# Fitting an antibody to the charged loops of a UPF0102 protein

How does a binder grip a surface where charged and oily side chains sit side by side? Covering a hydrophobic group is usually favorable, but covering its charged neighbor strips away water that must be replaced by other polar partners. That is the problem posed by this site on UPF0102 protein DEA21_04190, from the Parcubacteria group. It consists mostly of loops, with glutamate, lysine and arginine interspersed among phenylalanine, isoleucine and proline.

The target sequence, which may be one domain of the protein: MDPRRKFGNLCEAAAARFLEDKGYKILARQFYTRVGEIDLVAEIGEELVFVEVKARRNIKFGFPEEAVGRGKIKKMLAAADIYMSQNKIFERPFRLDIIAILGLKNQEFQIVHLEGIDIGDQEC

The starting antibody Fv: VH: QVQLVQSGAEVKKPGSSVKVSCKASGYTTTSSFISWVRQAPGQGLEWMGRILPSGVSKNYAQKFQGRVTITADKSTSTAYMELSSLRSEDTAVYYCARLKVRSGNYGAMDYWGQGTTVTVSS VL: QSVLTQPPSASGTPGQRVTISCSGSSSNIGDTGVNWYQQLPGTAPKLLIYDNNERPRGVPDRFSGSKSGTSASLAISGLQSEDEADYYCAALDLSTLSTVFGGGIKLTVL

Predicted structure:
């Protein structure tokens, strides 16, 4: 297994656990489409939460949450639309979240949860 | 405590545009869709479209596709409906309404704005 | 033409039970259920029944709703003069992703 894929899978599992500890219910993982990907699909209360997990082993390249650009957001929204259509979800509120995971030298993870990315204009 | 307060009445000429505002308060405004519904004098309710302010999810009724634009400003908790190329048959009361999710997936319009009268006349 | 079909009017006398019908299709009432709105003269619509048969807080229990297949009914028992209003059924239509309304029914209390 590619070490980067193994580390990414560990980070996604850690993010899922973190969300569950905060009271979220995980509905799907690695939701893969031809037009985009969602790392985790969760819910809390009436709201659906589509999650991008960003991971770095160290901080010299900045916090992972800063790397989510308009192109990635657009792909996340396209995948979210497919997920909702397949599950017959049309008028349920939803949001996009980032979970940023920074691996420390002593193998502790620092987790930052950015709730509700402001995407303003869908065309962007 | 939930309130939807709409902008005031407007008189417009054919061919112009109107933009109606809907300021929401008393709840987490990014977590609920806002729908727009109009009612011509003596007529029934007609759905125009909806928006989710936090995620910019939008749907428009086919009848208004190309003439209606629905937007939201998260910083002011305000949704907007703009209707262009106005005709006399666009004379109506325009309502915004909050969709509260029921049965997991489908909304009901549980709070309505007071309505905005738009009159289109030459 | 409205997508959901309602009779244009109904009437009753105080104390009567009246039933207001609404007919749709599998892509709307069949798949997503029905909501009902009351509109008193000169006012905005008010949610009366949601999710086929649920009442919001503040709506009297003499209002009740039901759904069977692609059709829905609103029943008003113990009819009162303040029930004189227009009544609309509504549903999400999955084929268009649009909210569709009935044409409205004017209820007159004699």
């Amino acid at each position: 297994m590619d070490p980067r894929r193994k580390f990414g899978n560990l980070c996604e599992a850690a993010a899922a656990r973190f969300l569950e500890d905060k009271g979220y219910k995980i509905l799907a993982r690695q939701f893969y489409t031809r037009v985009g990907e969602i790392d985790l699909v969760a819910e809390i209360g009436e709201e659906l939460v589509f999650v991008e997990v960003k991971a770095r082993r160290n901080i010299k390249f900045g916090f992972p949450e800063e790397a989510v650009g308009r192109g990635k957001i657009k792909k996340m929204l396209a995948a979210a639309d497919i997920y909702m259509s397949q599950n017959k979800i049309f008028e349920r509120p939803f949001r996009l979240d980032i979970i940023a995971i920074l691996g420390l030298k002593n193998q502790e993870f620092q987790i930052v949860h950015l709730e509700g990315i402001d995407i303003g204009d869908q065309e962007c | 405590q939930v309130q939807l307060v709409q902008s005031g009445a407007e008189v417009k000429k054919p061919g112009s545009s109107v933009k109606v505002s809907c300021k929401a308060s008393g709840y987490t405004t990014t977590s609920s869709f806002i729908s727009w519904v109009r009612q011509a004098p003596g007529q029934g309710l007609e759905w125009m479209g909806r928006i989710l302010p936090s995620g910019v999810s939008k749907n428009y009724a086919q009848k208004f596709q190309g003439r209606v634009t629905i937007t939201a400003d998260k910083s002011t908790s305000t949704a907007y409906m703009e209707l262009s190329s106005l005709r006399s048959e666009d004379t109506a009361v325009y309502y915004c309404a909050r969709l509260k999710v029921r049965s997991g997936n489908y909304g009901a319009m549980d709070y309505w704005g007071q309505g905005t009268t738009v009159t289109v006349s030459s | 033409q409205s997508v959901l079909t309602q009779p244009p009017s109904a009437s009753g006398t105080p104390g009567q039970r009246v039933t207001i019908s609404c007919s749709g299709s599998s892509s709307n009432i069949g798949d997503t259920g029905v909501n009902w709105y009351q509109q008193l003269p000169g006012t905005a619509p008010k949610l009366l029944i949601y999710d086929n048969n649920e009442r919001p807080r503040g709506v009297p229990d003499r209002f009740s709703g039901s759904k069977s297949g692609t059709s829905a009914s609103l029943a008003i028992s113990g009819l009162q003069s303040e029930d004189e209003a227009d009544y609309y059924c509504a549903a999400l239509d999955l084929s268009t992703l649009s909210t569709v309304f009935g044409g409205g029914i004017k209820l007159t209390v004699l």

HC and LC mark residues of the binder's heavy and light chains, numbered sequentially along each chain rather than by an antibody scheme. Every structure and binding effect described here is computed, and none is measured.

In the starting model, the binder crowds around target E91. HC F33, HC L99 and LC L92 rest against it, HC R50 forms a salt bridge with it, and the backbone of HC G107 gives it a hydrogen bond. CDR-L3 covers target F90, while CDR-H2 lies over target P93 and F94. Each design is built on the current lead and compared with it, beginning with this Fv.

## CDR-H2 beside target P93 and F94

What happens when HC S54N replaces a small hydroxyl with an amide?

Result: Computed binding goes down sharply. The serine only grazes target F94 and I119, and with asparagine there is no reliable model of the complex. Such light contact does not explain so large a loss, though the loop may need a very small residue here.

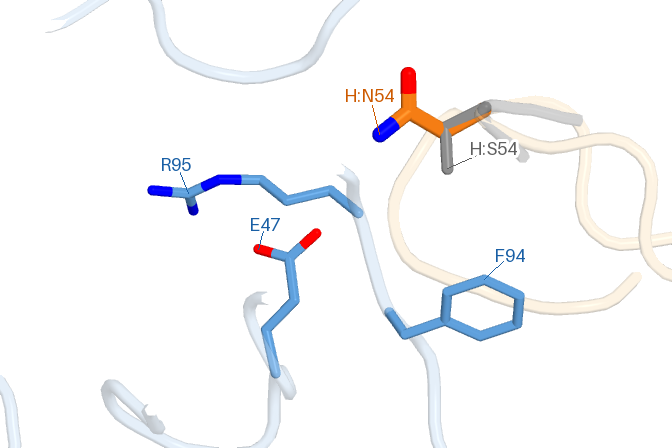
HC S54N is overlaid on the lead's pose near target E47, F94 and R95, with the old side chain in gray, the new one in orange and target residues in blue. These views use one predicted model apiece and draw its polar contacts as dashes; the text follows the consensus of the predictions, so the two can differ.

How does an aromatic ring fare in the same loop, with HC L52Y?

Result: Predicted affinity decreases greatly. Leucine lies against target P93 and F94, a nonpolar pair well matched to its branched hydrocarbon. The tyrosine design cannot be placed with confidence, so its contacts are unknown, but a longer, rigid ring may not fit the same space.

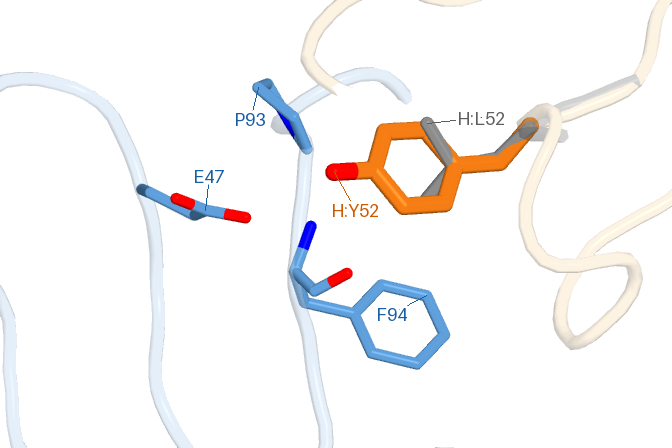
HC L52Y is laid onto the lead's pose beside target E47, P93 and F94.

What about a short acid at that position, HC L52D?

Result: This mutation is predicted to be strongly deleterious, and no dependable binding arrangement emerges. Aspartate would put a charge where leucine covers the rings of target P93 and F94. Taken with the tyrosine design, this suggests that both the shape and the hydrophobicity of leucine matter.

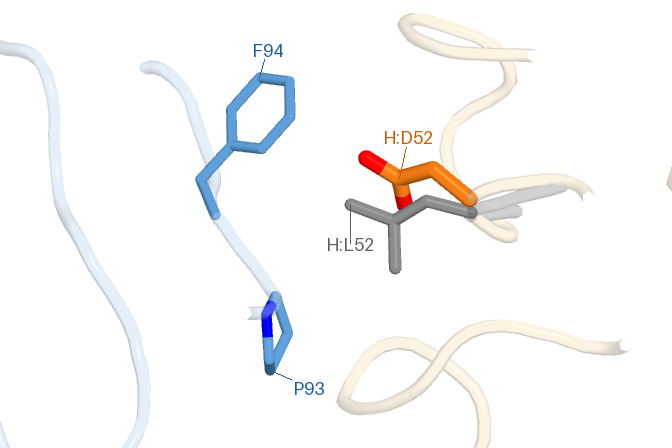
HC L52D is superimposed on the lead's pose with target P93 and F94.

## Across the heavy-chain loops

What does a histidine do in CDR-H1, with HC S31H?

Result: The change is predicted to be neutral, and it is not carried forward. Serine brushes target E47 and P93, whereas histidine rests against E47 and hydrogen bonds to it. HC V56 also picks up contacts with target L77 and F94. The added hydrogen bond may merely repay the cost of taking both partners away from water, a reminder that extra contacts need not raise predicted affinity.

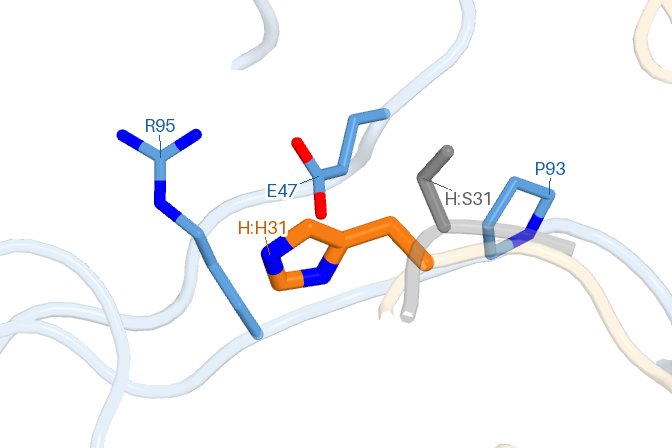
HC S31H is shown with target E47, P93 and R95.

How does the interface respond to HC L99F, a larger hydrophobe at the base of CDR-H3?

Result: Computed binding drops steeply. Leucine is one of the side chains surrounding target E91, and the phenylalanine design yields no trustworthy complex. Both residues are nonpolar, so the likelier trouble is size or shape in an already busy spot.

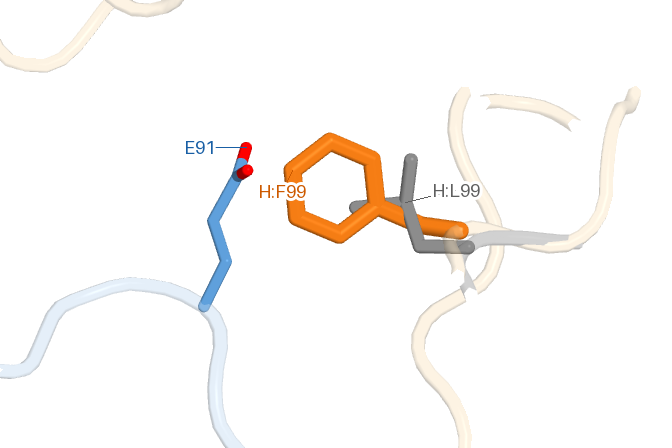
HC L99F is laid onto the lead's pose next to target E91.

Further along CDR-H3, what comes of adding a side chain with HC G104Q?

Result: Predicted affinity decreases. Glycine has only marginal contact with target R92, and the placement of the glutamine design is uncertain. Glycine can adopt backbone angles that are costly for other residues, so the mutation may disturb the shape of the loop.

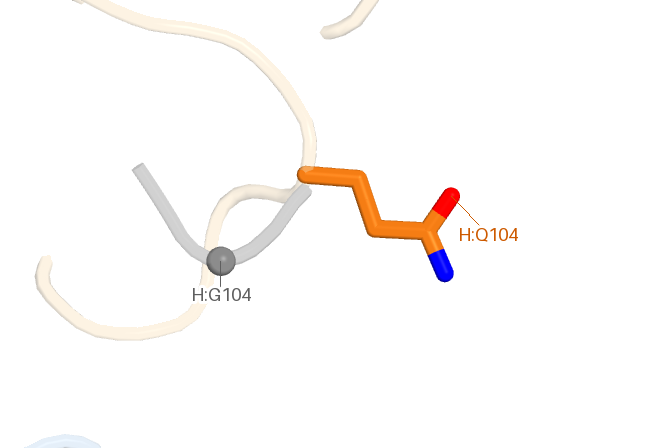
HC G104Q is overlaid on the lead's pose, with no target residue close enough to be drawn.

What if HC F33W exchanges one aromatic for another in CDR-H1?

Result: The exchange is predicted to be very harmful. Phenylalanine presses against target E91, while tryptophan leaves the Fv without a well-defined position on the target. As at HC 99, a plausible reading is that the space around this glutamate has little room for extra bulk.

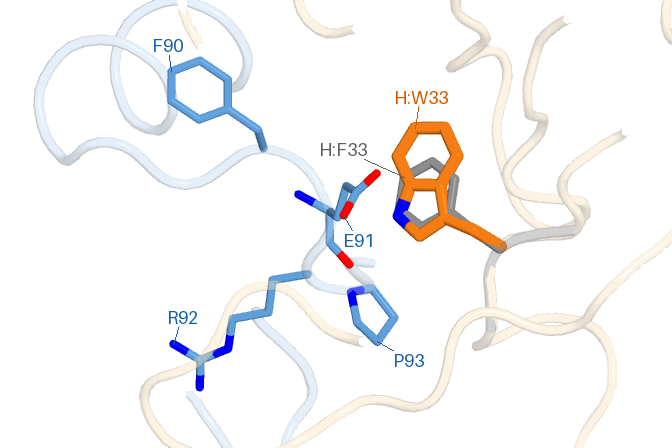
HC F33W is superimposed on the lead's pose among target F90, E91, R92 and P93.

Back in CDR-H2, what is the effect of HC S57Y?

Result: Computed binding falls a long way. Serine sits against target F94. Tyrosine could in principle stack with that ring, but no reliable complex is obtained to show it doing so. The gap that serine fills may simply be too narrow.

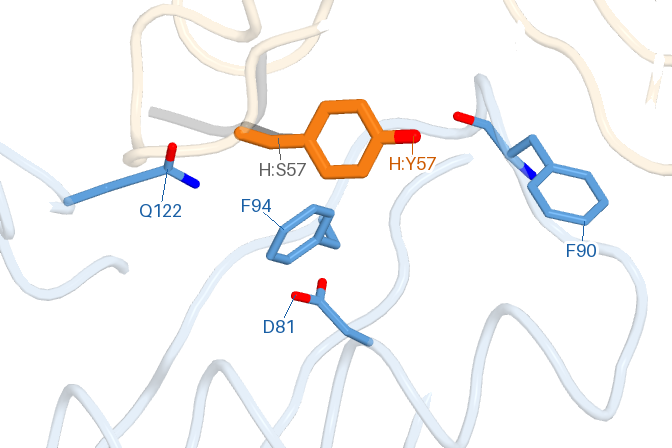
HC S57Y is laid onto the lead's pose with target D81, F90, F94 and Q122.

How does a polar side chain fare in CDR-H3, with HC V101N?

Result: There is a large decrease in predicted affinity. Valine nestles against target R92 and P93, and the asparagine design has no convincing docked structure. Proline's ring and arginine's stem both offer hydrocarbon surface, which probably suits valine better than an amide in need of hydrogen bonds.

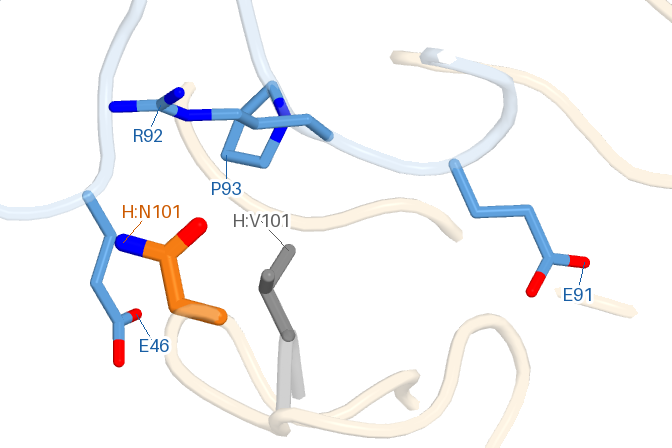
HC V101N is overlaid on the lead's pose near target E46, E91, R92 and P93.

What does an amide do in CDR-H2, with HC S57N?

Result: It is predicted to be highly deleterious. The complex becomes too uncertain to say what replaces the serine's contact with target F94. Asparagine and tyrosine differ in chemistry but are both larger than serine, which points to a size limit at this position.

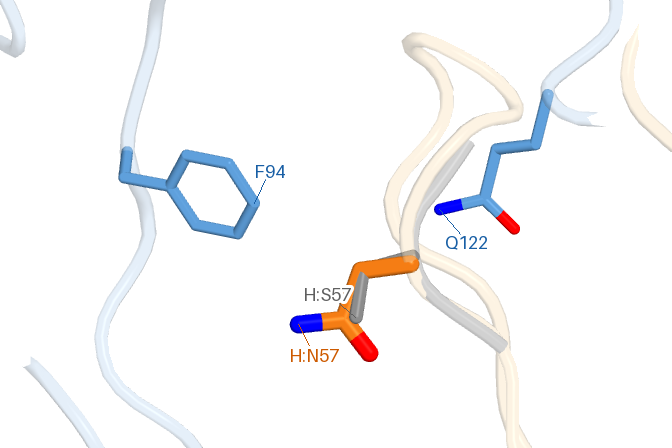
HC S57N is superimposed on the lead's pose beside target F94 and Q122.

What follows when HC R102Y trades a charge for a ring in CDR-H3?

Result: Computed binding goes down markedly. Arginine only just reaches target E46, and the tyrosine design cannot be reliably positioned. That slight contact hardly accounts for the loss, although longer-range attraction between the arginine and the glutamate could contribute.

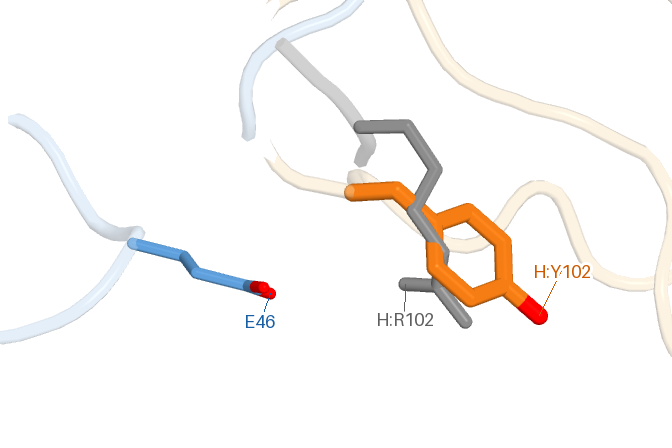
HC R102Y is laid onto the lead's pose near target E46.

How is an acid received in CDR-H1, with HC S32D?

Result: The mutation is predicted to be severely harmful. Serine skims target P93, and aspartate gives no credible bound model. A carboxylate would gain little from a proline, and it might also be repelled by the site's glutamates. The starting Fv remains the current lead.

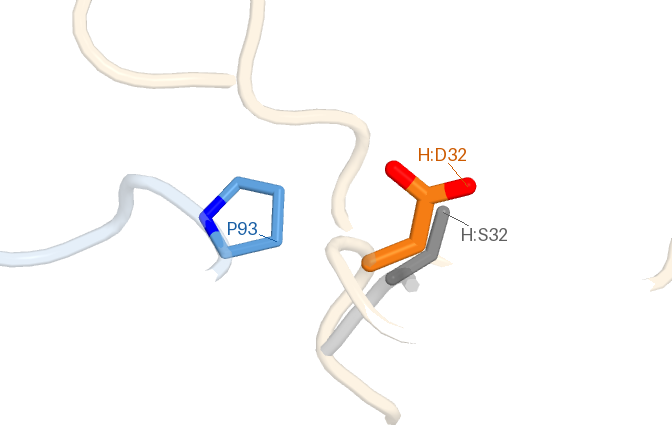
HC S32D is overlaid on the lead's pose next to target P93.

## CDR-L3 over target F90

What happens when LC L97K puts a lysine into CDR-L3?

Result: Predicted affinity increases greatly, and this design becomes the current lead. Lysine lies against target F90 just as leucine does, presumably using its long hydrocarbon stem.

The contacts that change are elsewhere. HC R50 gives up its packing and salt bridge with target E91 and hydrogen bonds to the backbone of target F90 instead. HC V56 meets target F94, the backbone of HC V101 hydrogen bonds to target E46, and HC N105 loses its backbone hydrogen bond with target E91. Since the lysine forms no salt bridge with the target, the benefit may come from this wider resettling, but the contacts do not single out a cause.

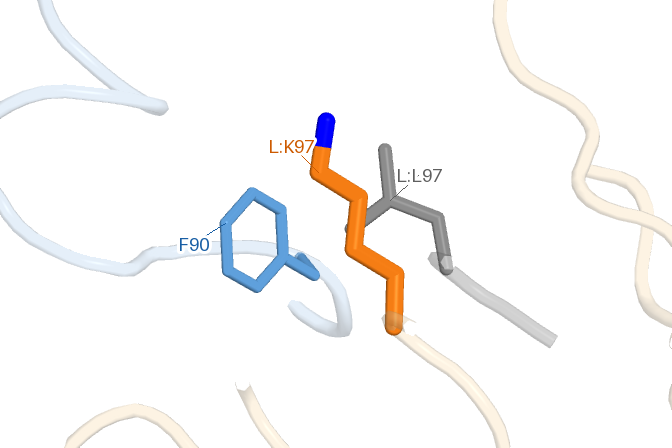
LC L97K is shown with target F90.

With LC K97 in place, what does LC L92F do in the same loop?

Result: Computed binding goes up, making the design with both LC mutations the current lead. In the preceding lead, leucine touches target F90 and E91, and phenylalanine keeps both partners. Its broad, flat ring probably covers them more fully. Nearby, HC N105 gains a hydrogen bond to the backbone of target N87, and HC Y106 settles against target E91. In exchange, HC N105 loses contact with target R92, as does LC L94 with target K88.

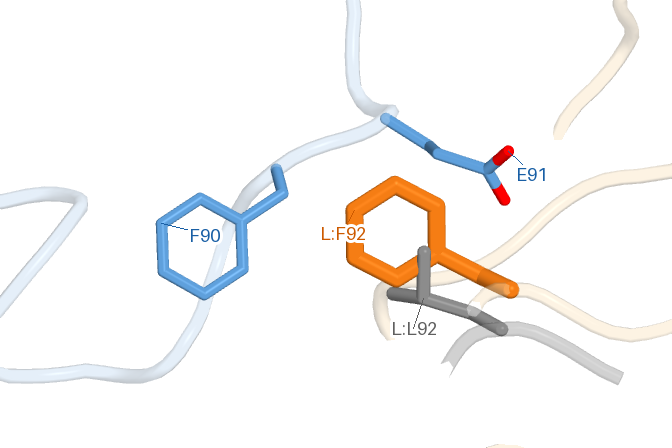
LC L92F appears beside target F90 and E91.

## CDR-H3 along target N87 to R92

On top of both LC mutations, what is the effect of HC N105E?

Result: Predicted affinity decreases, so the lead keeps its asparagine. That residue hydrogen bonds to the backbone of target N87 and K88 and leans on I89. Glutamate retains the I89 contact and forms a salt bridge with target R92, but those hydrogen bonds vanish, along with the one between the HC V101 backbone and target E46. An amide can donate hydrogen bonds and a carboxylate cannot, and the new charge pair apparently fails to make up the difference.

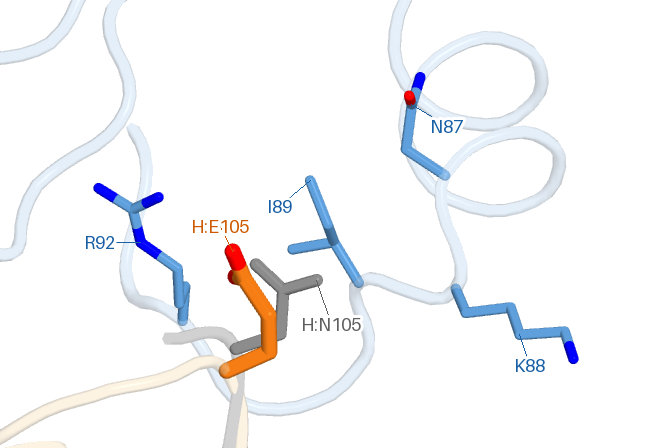
HC N105E is shown with target N87, K88, I89 and R92.

## The whole interface

The top-ranked design carries LC L97K/L92F with an unchanged heavy chain. Its computed binding is far above that of the starting Fv, and its interface is modelled with confidence.

Its sequence: VH: QVQLVQSGAEVKKPGSSVKVSCKASGYTTTSSFISWVRQAPGQGLEWMGRILPSGVSKNYAQKFQGRVTITADKSTSTAYMELSSLRSEDTAVYYCARLKVRSGNYGAMDYWGQGTTVTVSS VL: QSVLTQPPSASGTPGQRVTISCSGSSSNIGDTGVNWYQQLPGTAPKLLIYDNNERPRGVPDRFSGSKSGTSASLAISGLQSEDEADYYCAAFDLSTKSTVFGGGIKLTVL

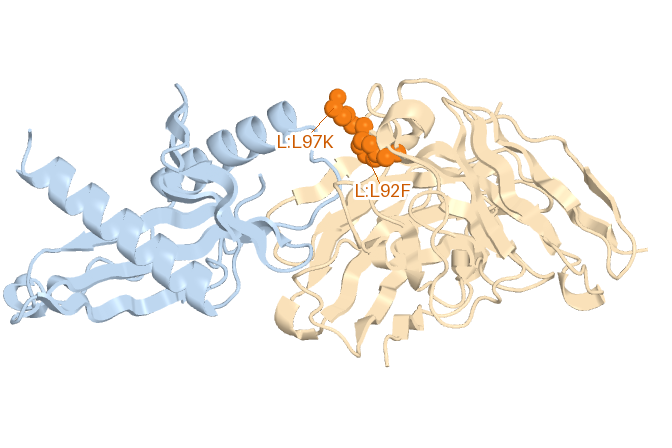
The whole complex is shown with the target in pale blue, the binder in pale orange and the side chains of LC L97K/L92F as orange spheres.

## What this target wants from a binder

The predictions favor a close fit around target F90 and E91. On the light chain, that means an aromatic ring at LC 92 and lysine over leucine at LC 97, with LC L94 also covering target F90. On the heavy chain, they favor phenylalanine at HC 33 and leucine at HC 99 over bulkier replacements. Compact hydrophobes suit the adjoining stretch, with HC V101 against target E91 and R92, and HC L52 against target P93 and F94.

Polar contacts in the model surround this core. HC R50, HC N105 and HC Y106 hydrogen bond to the target's backbone, with an amide preferred to an acid at HC 105. HC S32 hydrogen bonds to target E46, while HC K100 and framework residue HC K74 form salt bridges with target E46 and D118 respectively, though neither lysine is tested by mutation.

The predictions also favor keeping HC S32, S54, S57 and G104 small and retaining HC R102. They argue against acids at HC 32, 52 and 105, larger rings at HC 33, 52 and 99, and an amide at HC 101. A new hydrogen bond or salt bridge is not enough by itself to raise computed binding, so each should be weighed against the contacts it displaces.